# Nanobody variants against an Activator of Hsp90 ATPase homologue

The target was the Activator of Hsp90 ATPase homologue 1/2-like C-terminal domain-containing protein from Actinomycetes.

Target sequence: MSHHPKESTVPVTSIDKNVDDHSIVVTSDFPAPVERIWQLWSDPRQLEQWWGPPTYPATVSDFDFVPGGRVGYFMTSPEGEKYGGLWTLDSIEAPHRLTFQDAFADDSGNPAEGMPVGTCVVELTERDGGTRMVTTTTYGSAEDLAKVVGMGMEEGLTGAIGQIDDILAAEAA

Starting nanobody, numbered sequentially rather than by an antibody scheme: QLQLVESGGGLVQAGGSMRLSCAASRNTPFIYAGWHRQAPGKQRELVAKIIIGRPDYADSVKGRFTISRDNTKNTVYLQMNSLKVEDTAVYYCAARRLDEDGFYWGQGTQVTVSS

The two are predicted to dock like this:
Amino acid sequence: MSHHPKESTVPVTSIDKNVDDHSIVVTSDFPAPVERIWQLWSDPRQLEQWWGPPTYPATVSDFDFVPGGRVGYFMTSPEGEKYGGLWTLDSIEAPHRLTFQDAFADDSGNPAEGMPVGTCVVELTERDGGTRMVTTTTYGSAEDLAKVVGMGMEEGLTGAIGQIDDILAAEAA
Amino acid sequence: QLQLVESGGGLVQAGGSMRLSCAASRNTPFIYAGWHRQAPGKQRELVAKIIIGRPDYADSVKGRFTISRDNTKNTVYLQMNSLKVEDTAVYYCAARRLDEDGFYWGQGTQVTVSS
């Protein structure tokens, strides 16, 4: 289908790009408790269900979920090509706040040189019986922000977050 | 809109060398970059690709061709050494964004290897 009218079931309620702050802020609302949304981040088998966009599913290969720990993953293209990623965890304040750096990873699982690195802050707050999730990703420069936007990061992140709503809807059935 | 521009093609003697370049029109680093070629009457075939930092090559060019990238210039290169007449083709640069199952293609640059 060549057209996609906006749907009331899309969890993302706003996306704010700020060139001056070099940031992308995505706000989403879910009809589930904070603890349930936290599990989607803090359990590697659940993170895999949504972190990669639908066309590039994620596989989590390493999951050291502590401050200073590393989370290794890769997204797999429709042709089977693997695109490596790495989180370096900074702070974990379960079940409300998570901070990490997100980098492209080379074949050795290290941050790829010359690629943008984002600092991501995830905040979960209780709201009307559900959860508001705010993800703030900040880059070192406006140039790096423009690079990740050009790579399709905004579309990828929105598609990935949309999968959370599908997971929650399937559970309620 | 991402646009790709190839350069560096032309005529070269067998056994010679040539370097192709592919530049993105936007300040977008290549996550996936590939070189494909199409000889007259044949299907387009992958020659080399680089995903993040990992190169991969078709068997027919291993040891002779090198793919590399310069993220500061948003440019990917194909260094072609020990060229053979069968390397004659139009060479196309390919790139893709995340979340997409298709490729962006350049217009192609002709490489002609004479004996």

All structures and outcomes below were computed predictions, untested by experiment.

## The binding loops around target Met151, Glu79 and Asp107

The first design made the change Arg97Ser in the binder's CDR3. The arginine had formed a salt bridge with target Glu155, lain against Met151 and hydrogen-bonded to the Gly150 backbone, while its own backbone bonded to Tyr56. Against the target, Arg97Ser was predicted to make a far worse binder. No reliable pose emerged, but serine presumably lacked the reach and charge to engage Glu155.

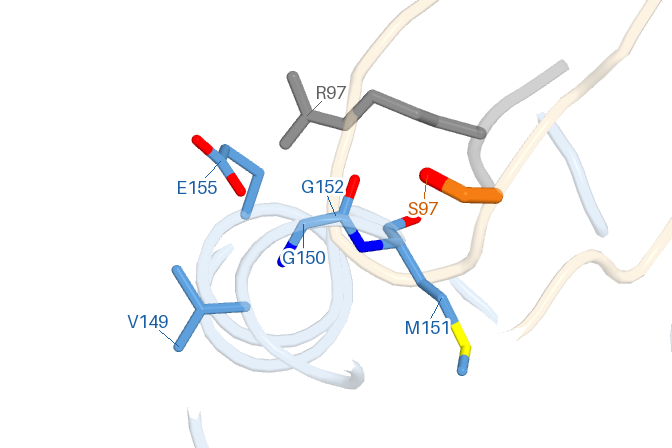
Arg97Ser overlaid on the earlier pose, with the old side chain gray, the new one orange and target residues, including Gly150, Met151 and Glu155, blue. The close-ups each come from a single predicted structure, whose polar contacts are dashed; only those that persist from model to model count as bonds in the text.

Leu98Asn altered the next CDR3 residue, which shared a backbone hydrogen bond with target Met151. With this change applied, predicted binding was reduced, and the binder's placement became uncertain. Asparagine can make the same backbone bond, so the loss may have reflected a polar side chain in nonpolar surroundings.

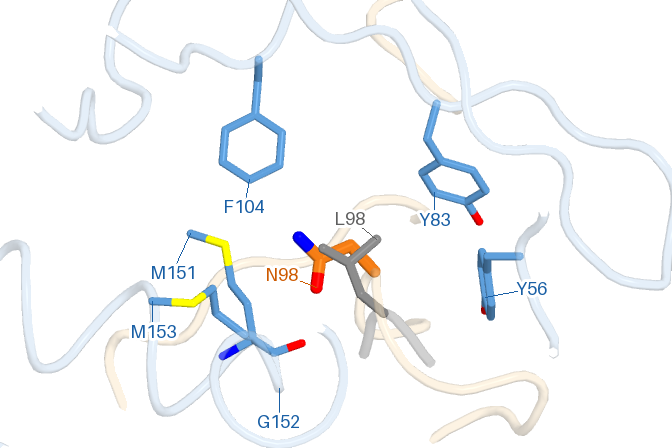
Leu98Asn overlaid on the earlier pose near target Tyr83, Phe104 and Met151.

In CDR1, Phe30Leu replaced a ring that only grazed target Met115. The variant's modelled grip was looser than that of the starting design. It had no dependable pose, and so faint an original contact did not explain the result.

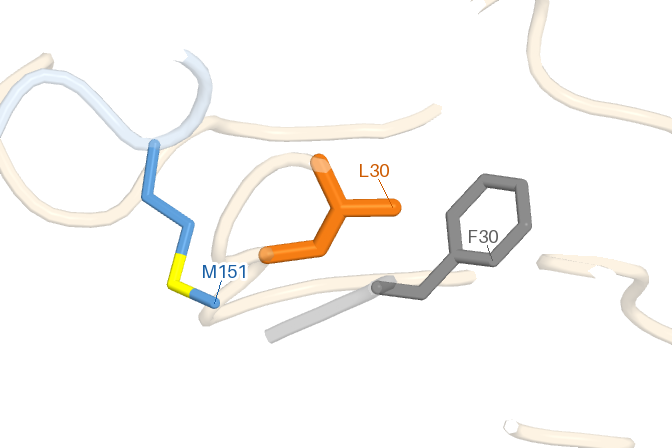
Phe30Leu overlaid on the earlier pose near target Met151.

Arg96Tyr exchanged a CDR3 arginine that hydrogen-bonded to target Tyr56 and formed a salt bridge with Glu79. With Arg96Tyr, the binder was expected to bind much less tightly. The complex could not be modelled with confidence, although a neutral ring would plausibly have left Glu79 without its charged partner.

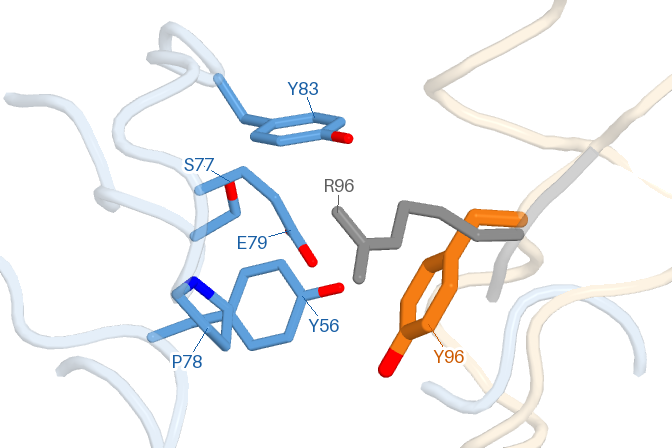
Arg96Tyr overlaid on the earlier pose near target Tyr56, Glu79 and Tyr83.

Arg54Gly altered a CDR2 residue that rested against target Asp107 in a salt bridge. The change made for a far worse predicted binder, with no settled pose. Loss of the charge pair and greater loop flexibility were both possible causes. The starting sequence remained the best design so far.

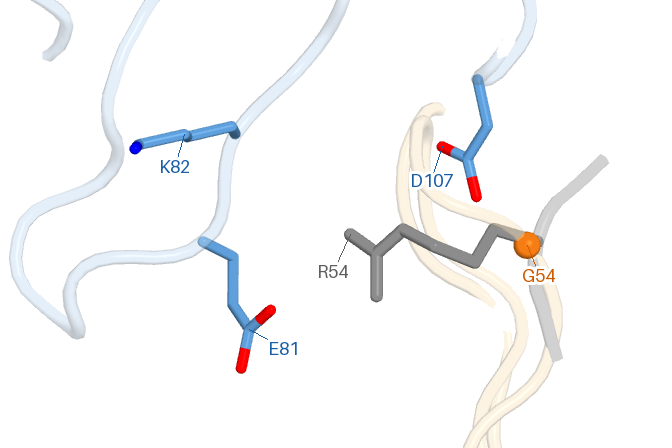
Arg54Gly overlaid on the earlier pose near target Glu81, Lys82 and Asp107.

## CDR3 at the target's proline-bearing loops, and the patch around Tyr83

Asp101Asn neutralized a CDR3 residue lying against target Pro78. With it applied, computed binding was roughly maintained, and the change was not kept. The asparagine only brushed target Thr55 and Pro78, and binder Asp99 lost contact with target Pro53. The charge at position 101 appeared to matter little.

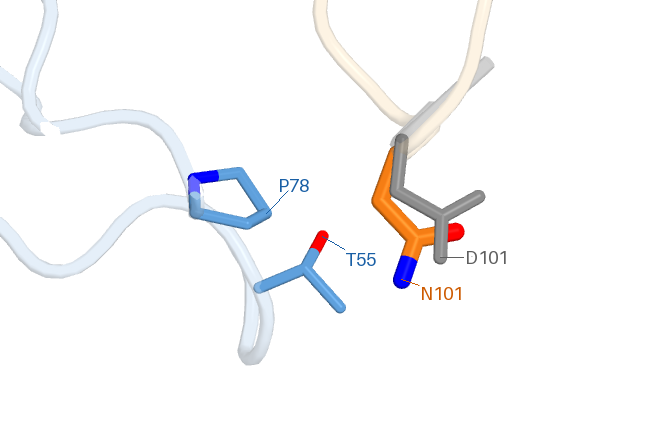
Asp101Asn beside target Thr55 and Pro78.

Asp99Phe replaced a CDR3 aspartate whose only contact was target Pro53. This variant's predicted grip was tighter than before, and it became the best design so far. The ring nestled against target Pro53, Tyr56, Met75, Gly152 and Gly156, a largely nonpolar surface that probably suited it better than a carboxylate. Binder Leu98 also gained contact with target Tyr83, while binder Tyr32 and Arg97 eased away from target Tyr83 and Met151, respectively.

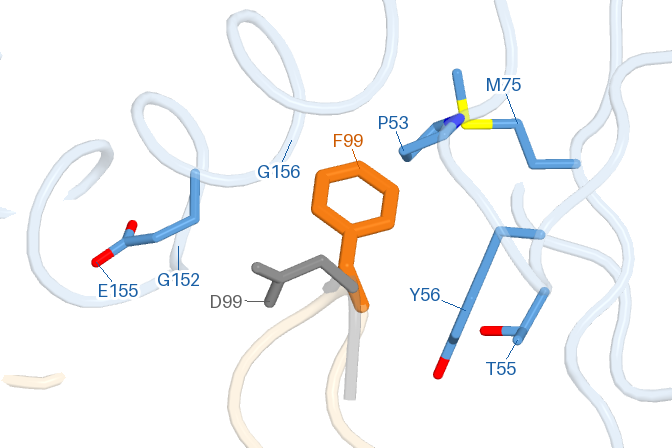
Asp99Phe among target Pro53, Tyr56, Met75, Gly152 and Gly156.

Ile52Val/Phe99Leu altered that ring together with a CDR2 isoleucine that leaned on target Tyr83 and Phe104. With both changes, the binder was expected to bind far less tightly than the best design so far, and its pose was unresolved. Both smaller side chains may have filled their sites less well, but their effects could not be separated.

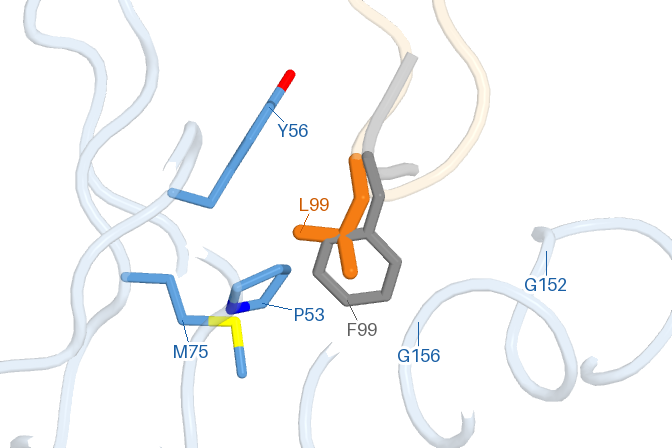
Phe99Leu near target Pro53, Tyr56 and Met75.

Ile31Asn/Phe99Tyr added a hydroxyl to the same ring and replaced a CDR1 isoleucine touching target Tyr83, Phe104, Met115 and Met151. The pair was predicted to make a much worse binder, and no trustworthy pose was obtained. Each change brought a polar group to a mostly nonpolar site, so either or both could have been responsible.

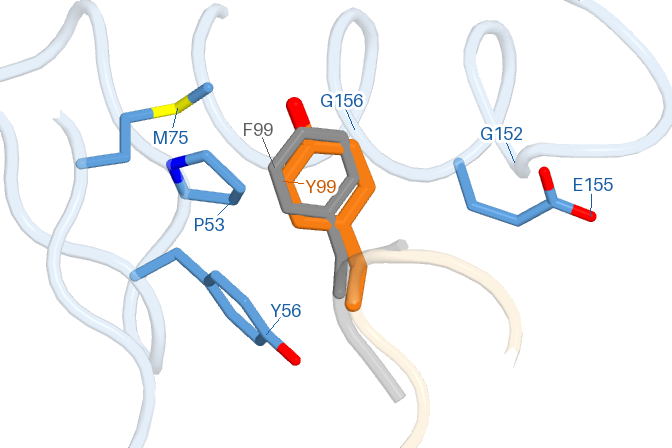
Phe99Tyr near target Pro53, Tyr56, Met75 and Glu155.

## Charges in CDR2 and CDR3

Lys49Glu reversed the charge of a CDR2 residue that formed a salt bridge with target Glu81. The variant's modelled grip was about as tight as before, and Lys49 was retained. Glu49 sat near the like-charged Glu81. Elsewhere, binder Tyr32, Ile52 and Arg97 gained contacts while Thr28 and Glu100 lost some. The original salt bridge may have contributed little, or these shifts may have offset its loss.

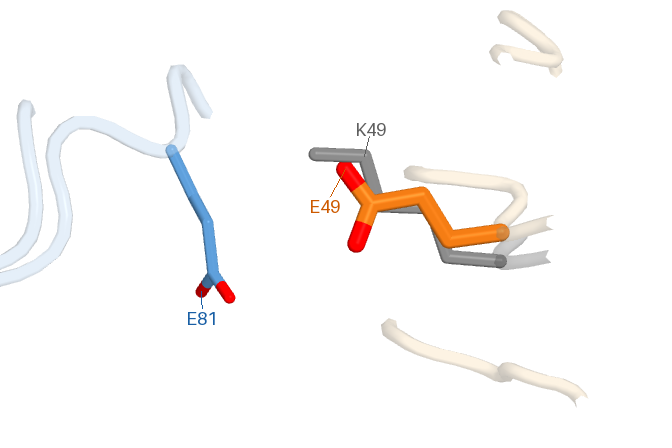
Lys49Glu beside target Glu81.

Arg97Ser was then made in the design carrying Phe99, where the arginine hydrogen-bonded to the backbones of target Val149 and Gly150 and paired with Glu155. With it applied, predicted binding was reduced. Serine only skimmed target Tyr56, Gly150 and Met151, again suggesting a need for length and positive charge. The penalty was milder than before, perhaps because Phe99 helped anchor the loop.

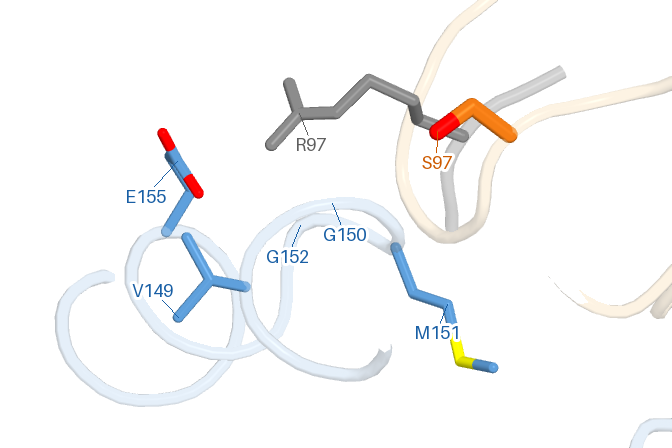
Arg97Ser near target Val149, Gly150, Met151 and Glu155.

Gly102Asp placed a charge at a CDR3 position with no persistent target contact. The binder was expected to bind about as tightly, and the change was not carried forward. Although binder Ile52, Arg96 and Arg97 picked up contacts, the aspartate itself found no steady partner, which probably explained its small effect.

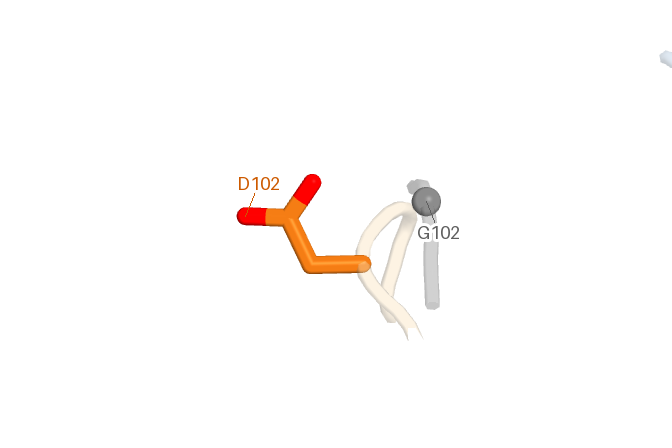
Gly102Asp, with no target residue close enough to be drawn.

## Around target Tyr83 and Phe104

Arg96Gly/Leu98Trp changed two CDR3 residues. The arginine had paired with target Glu79, and the leucine had lain against target Tyr83 and Phe104 while bonding through its backbone to Met151. Together the changes made for a far worse predicted binder that could not be placed reliably. A lost salt bridge would fit the Arg96Tyr result, but crowding by tryptophan was also possible.

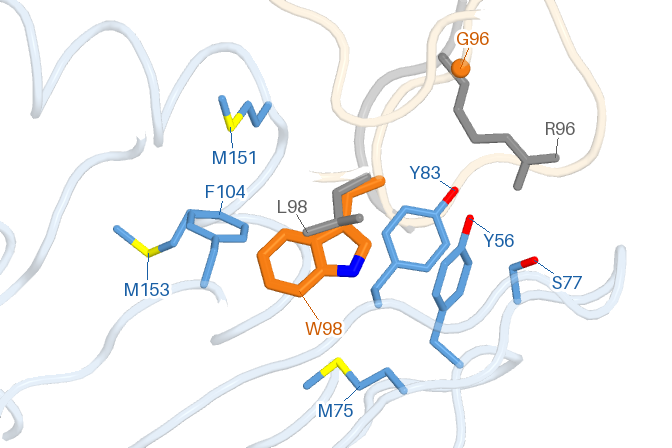
Arg96Gly/Leu98Trp near target Tyr56, Tyr83, Phe104 and Met151.

Ile52Ser replaced the CDR2 isoleucine resting on target Tyr83 and Phe104. With this change applied, computed binding was weakened. Serine made only glancing contact with target Ala112 and was probably too small and polar to cover the two rings.

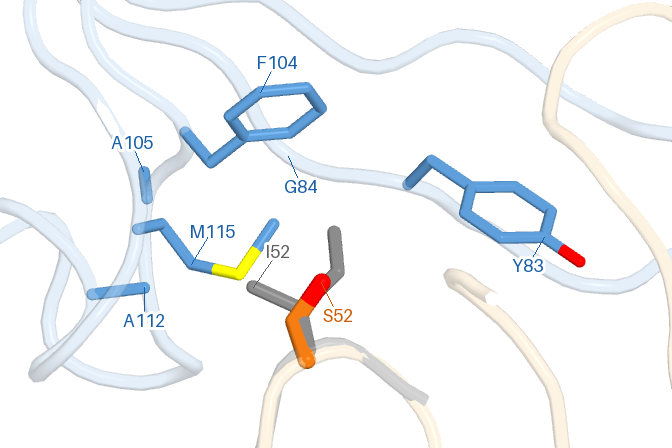
Ile52Ser near target Tyr83, Phe104 and Ala112.

Tyr32Arg exchanged a CDR1 tyrosine that scarcely reached target Tyr83. The variant's predicted grip was tighter, making it the best design so far. Arginine formed a salt bridge with target Glu81 and lay against Tyr83, and binder Arg97 regained contact with target Met151. The long side chain likely suited this spot by offering both a hydrocarbon stem for the ring and a charged tip for the acid.

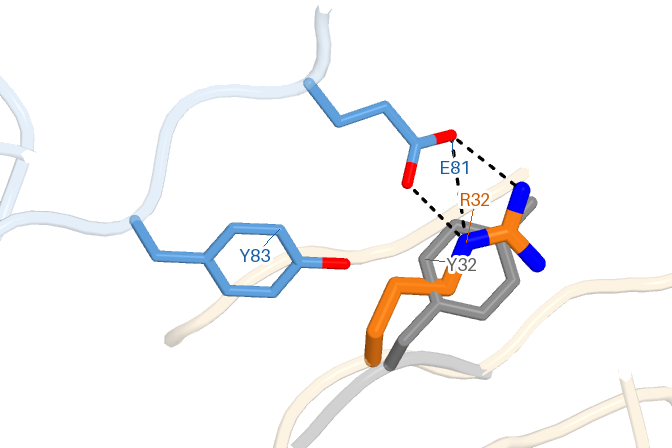
Tyr32Arg beside target Glu81 and Tyr83.

Pro29Tyr/Ile31Val was added to CDR1 of that design. The proline had touched target Lys147 and Met151, and the isoleucine target Tyr83 and Phe104. With the pair, the binder was expected to bind more tightly, and both changes were kept. Tyr29 preserved the proline's contacts and added a backbone hydrogen bond with target Gly150, while Val31 met Tyr83, Phe104 and Met151. Binder Arg96 gained a salt bridge with target Glu81, Leu98 reached target Met151 and Met153, and Phe99 lost target Gly152. Replacing proline frees a backbone NH, which may have allowed the new bond, but neither change was tested alone.

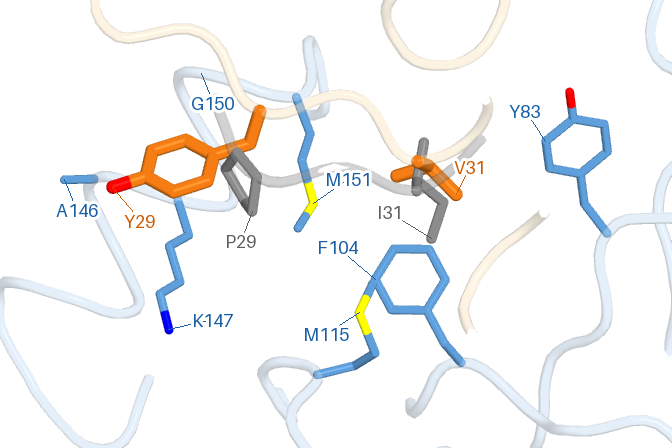
Pro29Tyr/Ile31Val near target Tyr83, Phe104, Lys147, Gly150 and Met151.

## The whole interface

The best design overall carried Pro29Tyr/Ile31Val/Tyr32Arg/Asp99Phe. It was predicted to bind far better than the starting nanobody, with moderate confidence in the modelled interface.

Final sequence: QLQLVESGGGLVQAGGSMRLSCAASRNTYFVRAGWHRQAPGKQRELVAKIIIGRPDYADSVKGRFTISRDNTKNTVYLQMNSLKVEDTAVYYCAARRLFEDGFYWGQGTQVTVSS

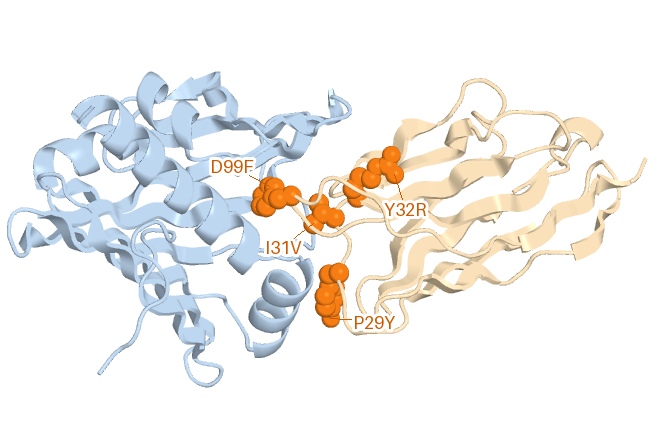
The final complex, with the target pale blue, the binder pale orange and side chains that differ from the start as orange spheres.

The predictions favored nonpolar packing supported by positive charges. On the binder, Phe99 covered the target surface around Pro53, Tyr56 and Met75, while aliphatic side chains at 31, 52 and 98 covered target Tyr83 and Phe104. Arginines at binder positions 32, 54, 96 and 97 paired with target Glu81, Asp107, Glu79 and Glu155, respectively. In CDR1, Tyr29 and Val31 were favored as a pair, and phenylalanine was preferred to leucine at 30 for unclear reasons.

Binder positions 49, 101 and 102 tolerated the charge changes tried. The predictions argued against giving up the arginines at 54, 96 and 97, and against small polar or acidic side chains at 52, 98 and 99.